The starting design was a 125-residue nanobody that sat against its target, a subtilisin inhibitor domain-containing protein from Streptosporangium saharense, mostly through CDR2 and CDR3.

Target sequence: MRTVKIVATVLTLTAATMPSPLSGAVSESAVTLSLSVGDSPARSVLLRCDRDDSRPSFATACGMLGRFGGDLTRMTYDIDMICDEERVPHTVSASGTWEGRAVRFEHTYDNRCELTALTGPVFSF

Starting nanobody: QVQLQESGGGLVQAGGSLRLSCAASGRTFSILAMGWYRQAPGKEREFVATISLSGRTKYADSVKGRFTISRDNAKNTVYLQMNSLKPEDTAVYYCAAMTLEDDLSTRSYTRITYWGQGTQVTVSS

Folding the sequences together gives this model.
Amino acid sequence: MRTVKIVATVLTLTAATMPSPLSGAVSESAVTLSLSVGDSPARSVLLRCDRDDSRPSFATACGMLGRFGGDLTRMTYDIDMICDEERVPHTVSASGTWEGRAVRFEHTYDNRCELTALTGPVFSF
Amino acid sequence: QVQLQESGGGLVQAGGSLRLSCAASGRTFSILAMGWYRQAPGKEREFVATISLSGRTKYADSVKGRFTISRDNAKNTVYLQMNSLKPEDTAVYYCAAMTLEDDLSTRSYTRITYWGQGTQVTVSS
């Protein structure tokens, strides 16, 4: 019975099972990202940041979003970047959930350089 | 809002030197980069040089080795030292400042360029 508590402690190692996996699930981070370049059809991806993902680009994008608490309106990446590229509109959007909060973002950047200066790897698909 | 005032233009003989200055006023804390463009009669405006807040520089190939851009952040002023001037350098030189702006309609960052009124540089042969 005291030894049973020690066995329950071993189950706590496996029962990391019961340290409320629901608390992680409550903090959902899943965001649909969209990019349209000029007149081209939009491309979209579902970015899952509430679990491991083996794709390096998604992990990097998740790290960027985490740095800003999912608030894409306040993102900066390399604001010291010098852009002298011609205008080719890059329209992006983000919609979904970050740590349980709604995310909604839409913006058009003048070119790829301006998009990268402010959003970095987030829309690099 | 940023206002730019150029000075230092004039007439100089080929092989001579001039130093242009451009002072920024207004919302100068938002300036990320400053630079110079030029426009000769009958030609499109072309890039000359840019310097970022951290001191990154970029030059047009036609002026590399002859022109040097610098800035004094305390005075919000950019300079263009023009040496070994050629008749082909004859143009109106425009100061530019690139800013980080909070777009009120989307509440997201964008980067905007402001222009000065220009200063004439004439290189006689």

Residues are numbered sequentially along each chain, not by an antibody scheme. Every structure here was modelled and every binding effect computed from those models, with nothing measured.

CDR2 gripped an acidic target loop. The binder's S52, S54 and L53 backbone hydrogen-bonded to target D80, while R56 formed salt bridges with target D78 and D80, and K58 with target D84. The loop's I79 lay against binder L32 and L100, and its I82 against binder T50, S52 and K58. In CDR3, D102 paired with target R74, Y109 rested on target R74, T76 and L118, and R111 linked the loop's backbone to target E114. Each mutant was compared with the parent sequence, meaning the best design up to that point.

L53->I, in CDR2: probably a far worse binder. Leucine had hydrogen-bonded to target D80 through its backbone, and the mutant could not be placed reliably on the target, so there were no new contacts to compare. Isoleucine branches right next to the main chain and may have distorted the turn around target D80, but that is only an inference. Leucine stayed.

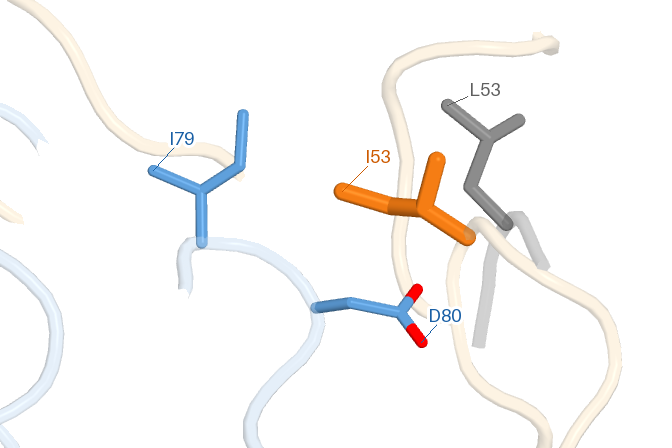
L53->I near target I79 and D80, with the mutant laid onto the parent's pose, the old side chain gray, the new one orange and target residues blue. These views use one predicted model apiece and draw its polar contacts as dashes; the discussion ignores those that don't recur across predictions.

M98->K, in CDR3, was a large predicted gain for binding. Methionine had only grazed target M81, whereas lysine formed a salt bridge with target E114, and binder D103 and S108 also settled against target H107. Both side chains are long and flexible, so the likely benefit was a positive tip within reach of a carboxylate on this acidic surface. This mutant became the parent sequence.

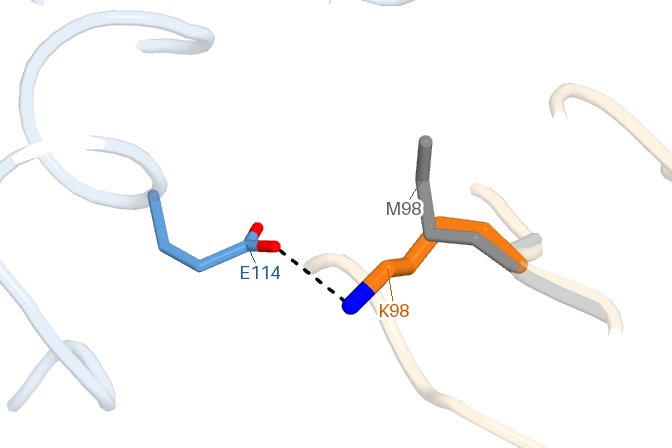
M98->K beside target E114, with the old binder laid onto the new pose.

With L104->R, the target was expected to be held about equally tightly. Neither leucine nor arginine made a lasting contact from this CDR3 position, which suggests that extra positive charge does little without a partner. Binder D103 and S108 came away from target H107 at no evident cost. The swap was not kept.

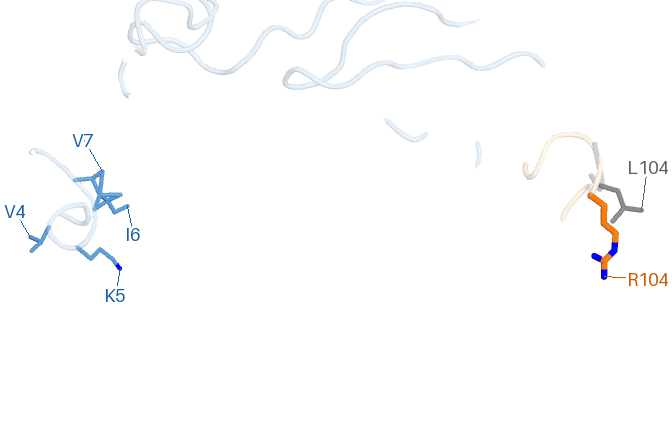
L104->R, shown with target V4, K5, I6 and V7.

What R111->F did to predicted binding was leave it roughly as it was. Arginine had hydrogen-bonded to the backbone of target I79 and M81 and formed a salt bridge with target E114. Phenylalanine gave those up but still lay against target E114, A117 and L118. Elsewhere, binder K98 gained a hydrogen bond to the backbone of target C83 and binder L100 reached target L118, while binder R56 lost its bond to the backbone of target D80. The new contacts may have offset the lost ones. Arginine remained.

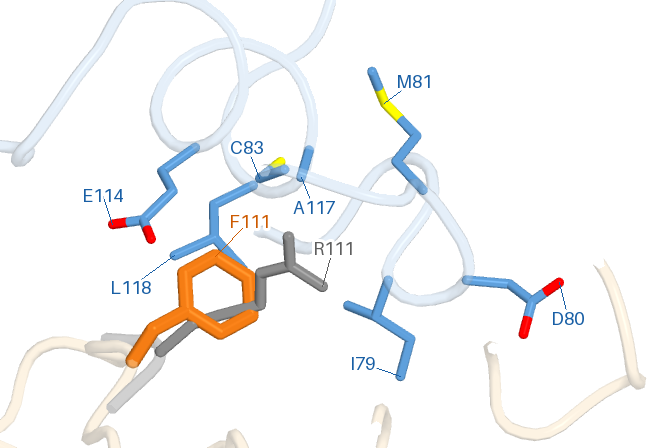
R111->F among target I79, M81, C83, E114, A117 and L118.

T110->H: probably a worse binder. In the parent sequence, this threonine hydrogen-bonded to H107 on a target strand. Histidine merely brushed target H107 and L118, and binder D103 and S108 lost their packing on target H107, though the backbone of binder R107 gained a bond to target T73. The bulkier ring presumably could not put a polar atom where the hydroxyl had been. The swap was dropped.

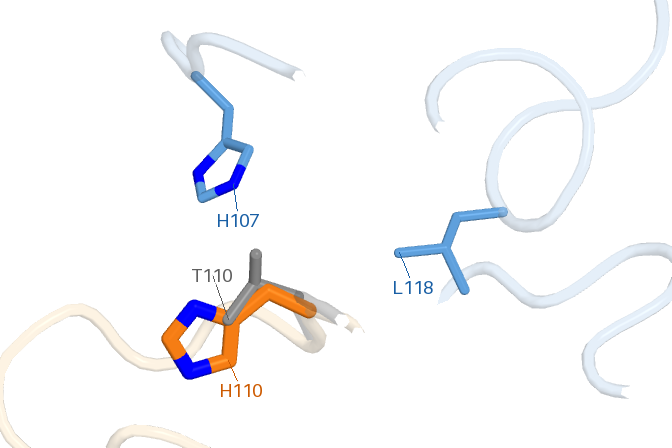
T110->H next to target H107 and L118.

T110->S was computed to be about binding-neutral. Serine kept the hydrogen bond to target H107, and binder S108 added one of its own. The same neighbouring packing disappeared as with histidine, and the same bond to target T73 appeared. Taken together, the two mutants suggest that a small hydroxyl-bearing side chain mattered here, while threonine's methyl group was dispensable. The parent sequence kept T110.

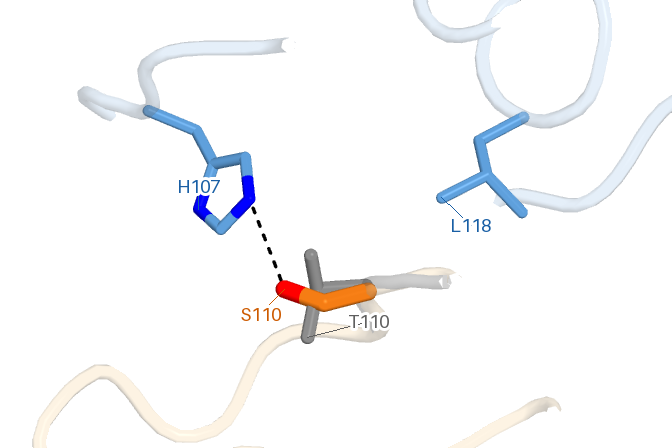
T110->S next to target H107 and L118.

With E101->M in place, the predicted hold on the target was about as tight as before. Removing a negative charge might seem useful against an acidic target, but neither side chain engaged it consistently. Binder S108 gained a hydrogen bond to target H107 as binder Y109 lost a main-chain bond to target T73, perhaps an even trade. Glutamate was retained.

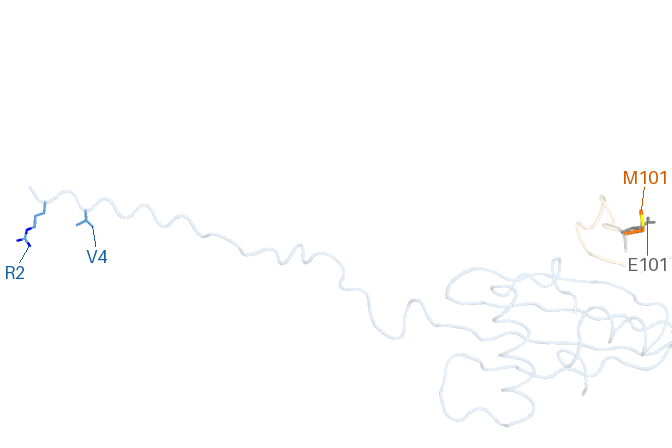
E101->M, shown with target R2 and V4.

What R107->Q did to modelled binding was leave it essentially unchanged. This binder residue hydrogen-bonded to target R74 through its backbone, and glutamine did the same. A main-chain contact can often survive a change of side chain, which probably explains why losing the charge mattered so little. The swap was not carried forward.

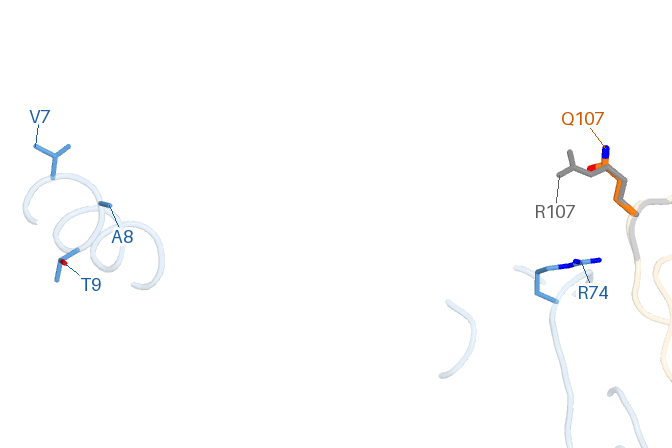
R107->Q with target R74, V7, A8 and T9.

S52->H, back in CDR2: probably a far worse binder. Serine had hydrogen-bonded to target D80 while touching target I82. Histidine leaned on both but made no such bond. The damage spread, as the backbones of binder L53 and S54 let go of target D80 and binder R56 lost its salt bridge with target D78. The ring was most likely too big for the snug polar pocket that CDR2 formed around the aspartate, so one swap disrupted a whole network. Serine stayed.

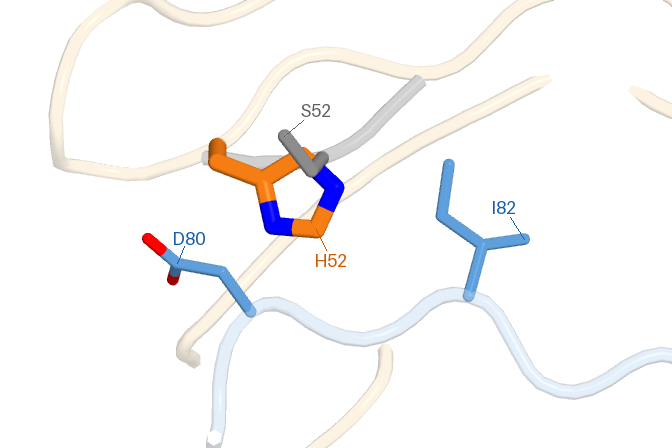
S52->H against target D80 and I82.

Y109->F on the binder was neutral for predicted binding. Phenylalanine covered target R74, T76 and L118 just as tyrosine had, and preserved the backbone-to-backbone hydrogen bond with target T73. The ring and main chain appeared to do the work, with little help from the hydroxyl. The parent sequence was left alone.

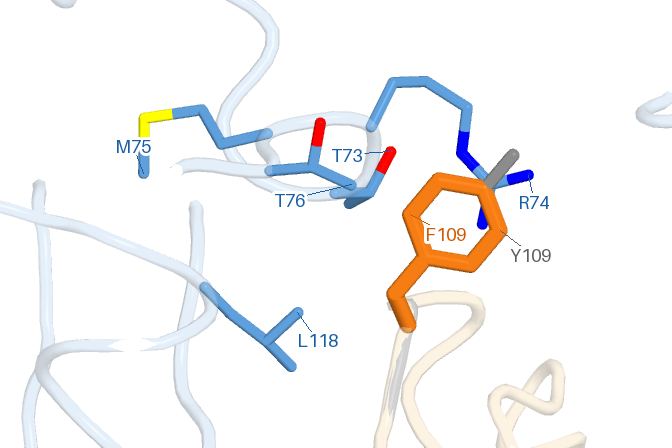
Y109->F among target T73, R74, M75, T76 and L118.

With S108->W, the target was expected to be held more weakly. Serine had sat against target T73 and H107, while tryptophan left T73 and stretched along the target strand over F105, E106 and H107. Binder D103 lost touch with target H107, and binder R107 ended up near target R74, positive against positive. Making room for the indole may have pushed CDR3 into a poorer arrangement. The swap was set aside.

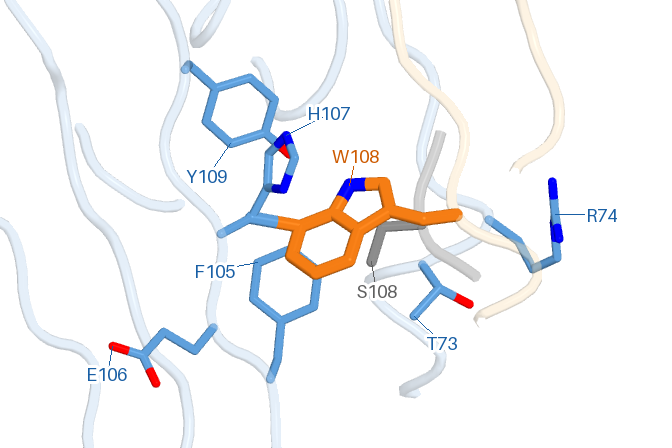
S108->W with the target's T73, R74, F105, E106, H107 and Y109.

What S108->A did to predicted binding was strengthen it. Alanine exchanged serine's contact with target T73 for one with target F105 and stayed against target H107. The only loss elsewhere was the contact between binder R111 and target A117. A methyl group plausibly suited these aromatic neighbours better than a hydroxyl did, without the disturbance that came with tryptophan. This mutant became the parent sequence, now carrying K98 and A108.

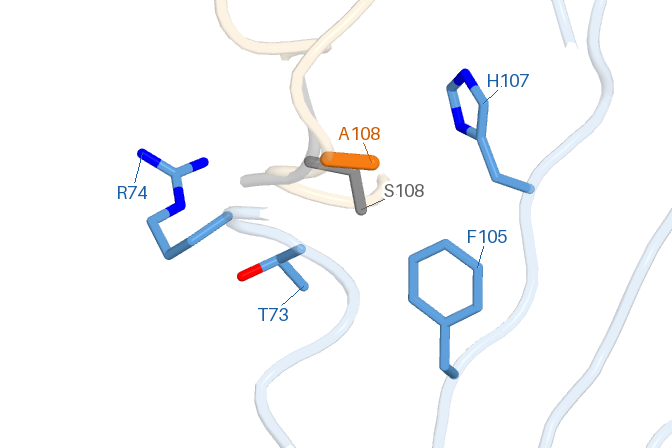
S108->A with target T73, R74, F105 and H107.

R111->F, repeated on the new parent sequence: probably a neutral change. Phenylalanine again gave up the salt bridge with target E114 and the bonds to the backbone of target I79 and M81, resting instead on target E114, A117 and L118. Binder R56 also lost some contact with target D80. The gains elsewhere seen last time did not recur, so the ring's own packing may be the better explanation for both results. Arginine was kept.

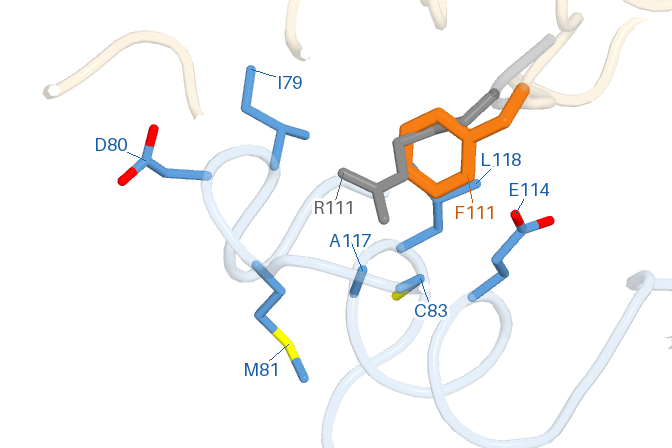
R111->F among target I79, D80, M81, E114, A117 and L118.

A33->P, R107->K and T113->R, made together, were a predicted gain for binding. In CDR1, alanine had made no stable contact, whereas proline rested on target D80. Lysine kept arginine's backbone bond to target R74. At binder position 113, where threonine had been unengaged, arginine lay along target E85 and formed a salt bridge with it. Binder R111 also gained packing on target I79, and binder R56 lost its packing on target D80. The new charge pair and the proline contact are both plausible contributors, but no swap was tested alone, so none can take the credit. All three entered the parent sequence.

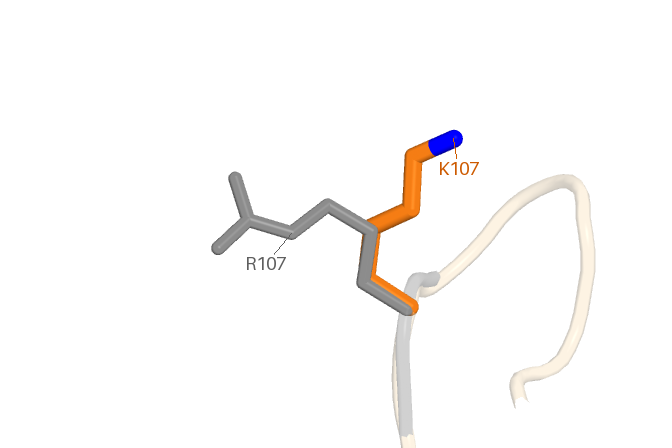
R107->K, with no target residue near enough to be drawn.

With A108->L adopted, the target was predicted to be held more weakly. Leucine kept alanine's contacts with target F105 and H107 and added target T73, and binder Y109 gained a hydrogen bond to target R74. However, binder D103 and T106 both came off target H107, which cost T106 a hydrogen bond. As with tryptophan, a larger side chain seemed to make its own contacts at its neighbours' expense. Alanine stayed.

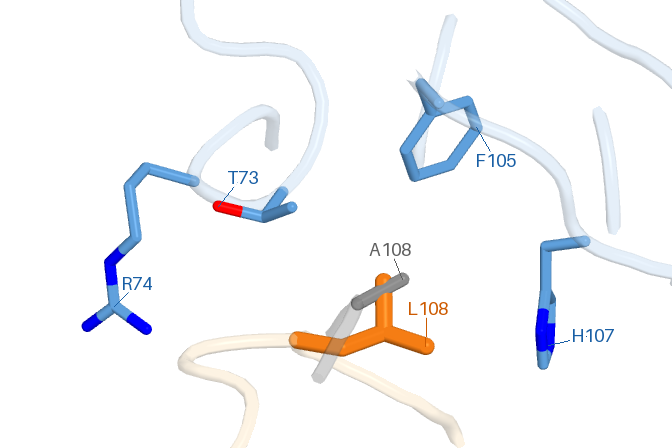
A108->L with target T73, R74, F105 and H107.

What D102->R did to computed binding was leave it about the same. The charge reversal removed a salt bridge with target R74, and arginine hydrogen-bonded to target T73 instead. Binder K107 likewise traded its backbone bond to target R74 for contact with target T73. The original bridge may have been worth little, or the new contacts may have replaced it. The swap was not kept.

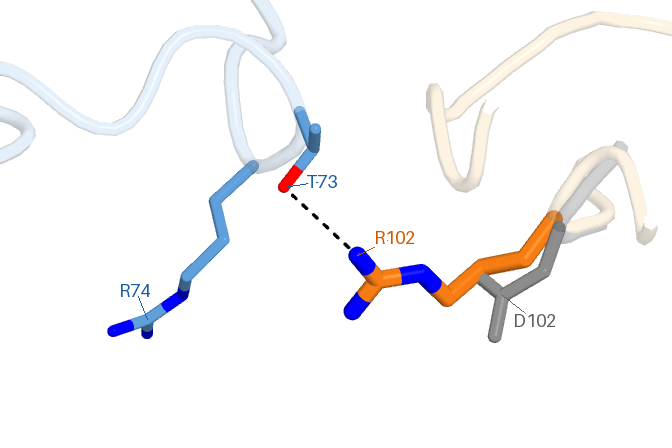
D102->R beside target T73 and R74.

The best design overall carried A33->P, M98->K, R107->K, S108->A and T113->R. It was predicted to bind far better than the start, and its interface was modelled with confidence.

Final nanobody: QVQLQESGGGLVQAGGSLRLSCAASGRTFSILPMGWYRQAPGKEREFVATISLSGRTKYADSVKGRFTISRDNAKNTVYLQMNSLKPEDTAVYYCAAKTLEDDLSTKAYTRIRYWGQGTQVTVSS

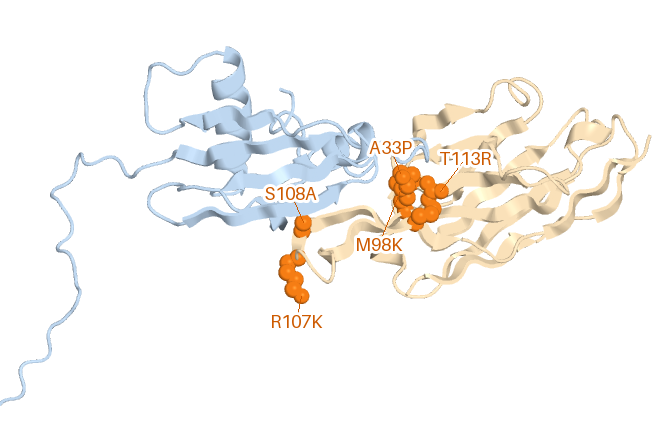
The whole final complex, with the target pale blue, the binder pale orange and side chains that differ from the start as orange spheres.

For this target, the predictions favor an intact CDR2 pocket around target D80, built from a small hydrogen-bonding S52, L53, S54 and a positive R56, with binder L32, L100, T50 and K58 covering target I79 and I82. They also favor long positive side chains that reach the target's glutamates. In the final model, binder K98 paired with target E85 and E114, and binder R113, tested only in combination, paired with target E85. Near target F105 and H107, the preference is for alanine at binder position 108 and a small hydroxyl-bearing residue at 110.

Either tyrosine or phenylalanine served at binder position 109, and either arginine or phenylalanine at 111, while 101, 102, 104 and 107 tolerated the swaps tried. What the predictions argue against is bulk at binder positions 52, 108 and 110, and isoleucine at 53.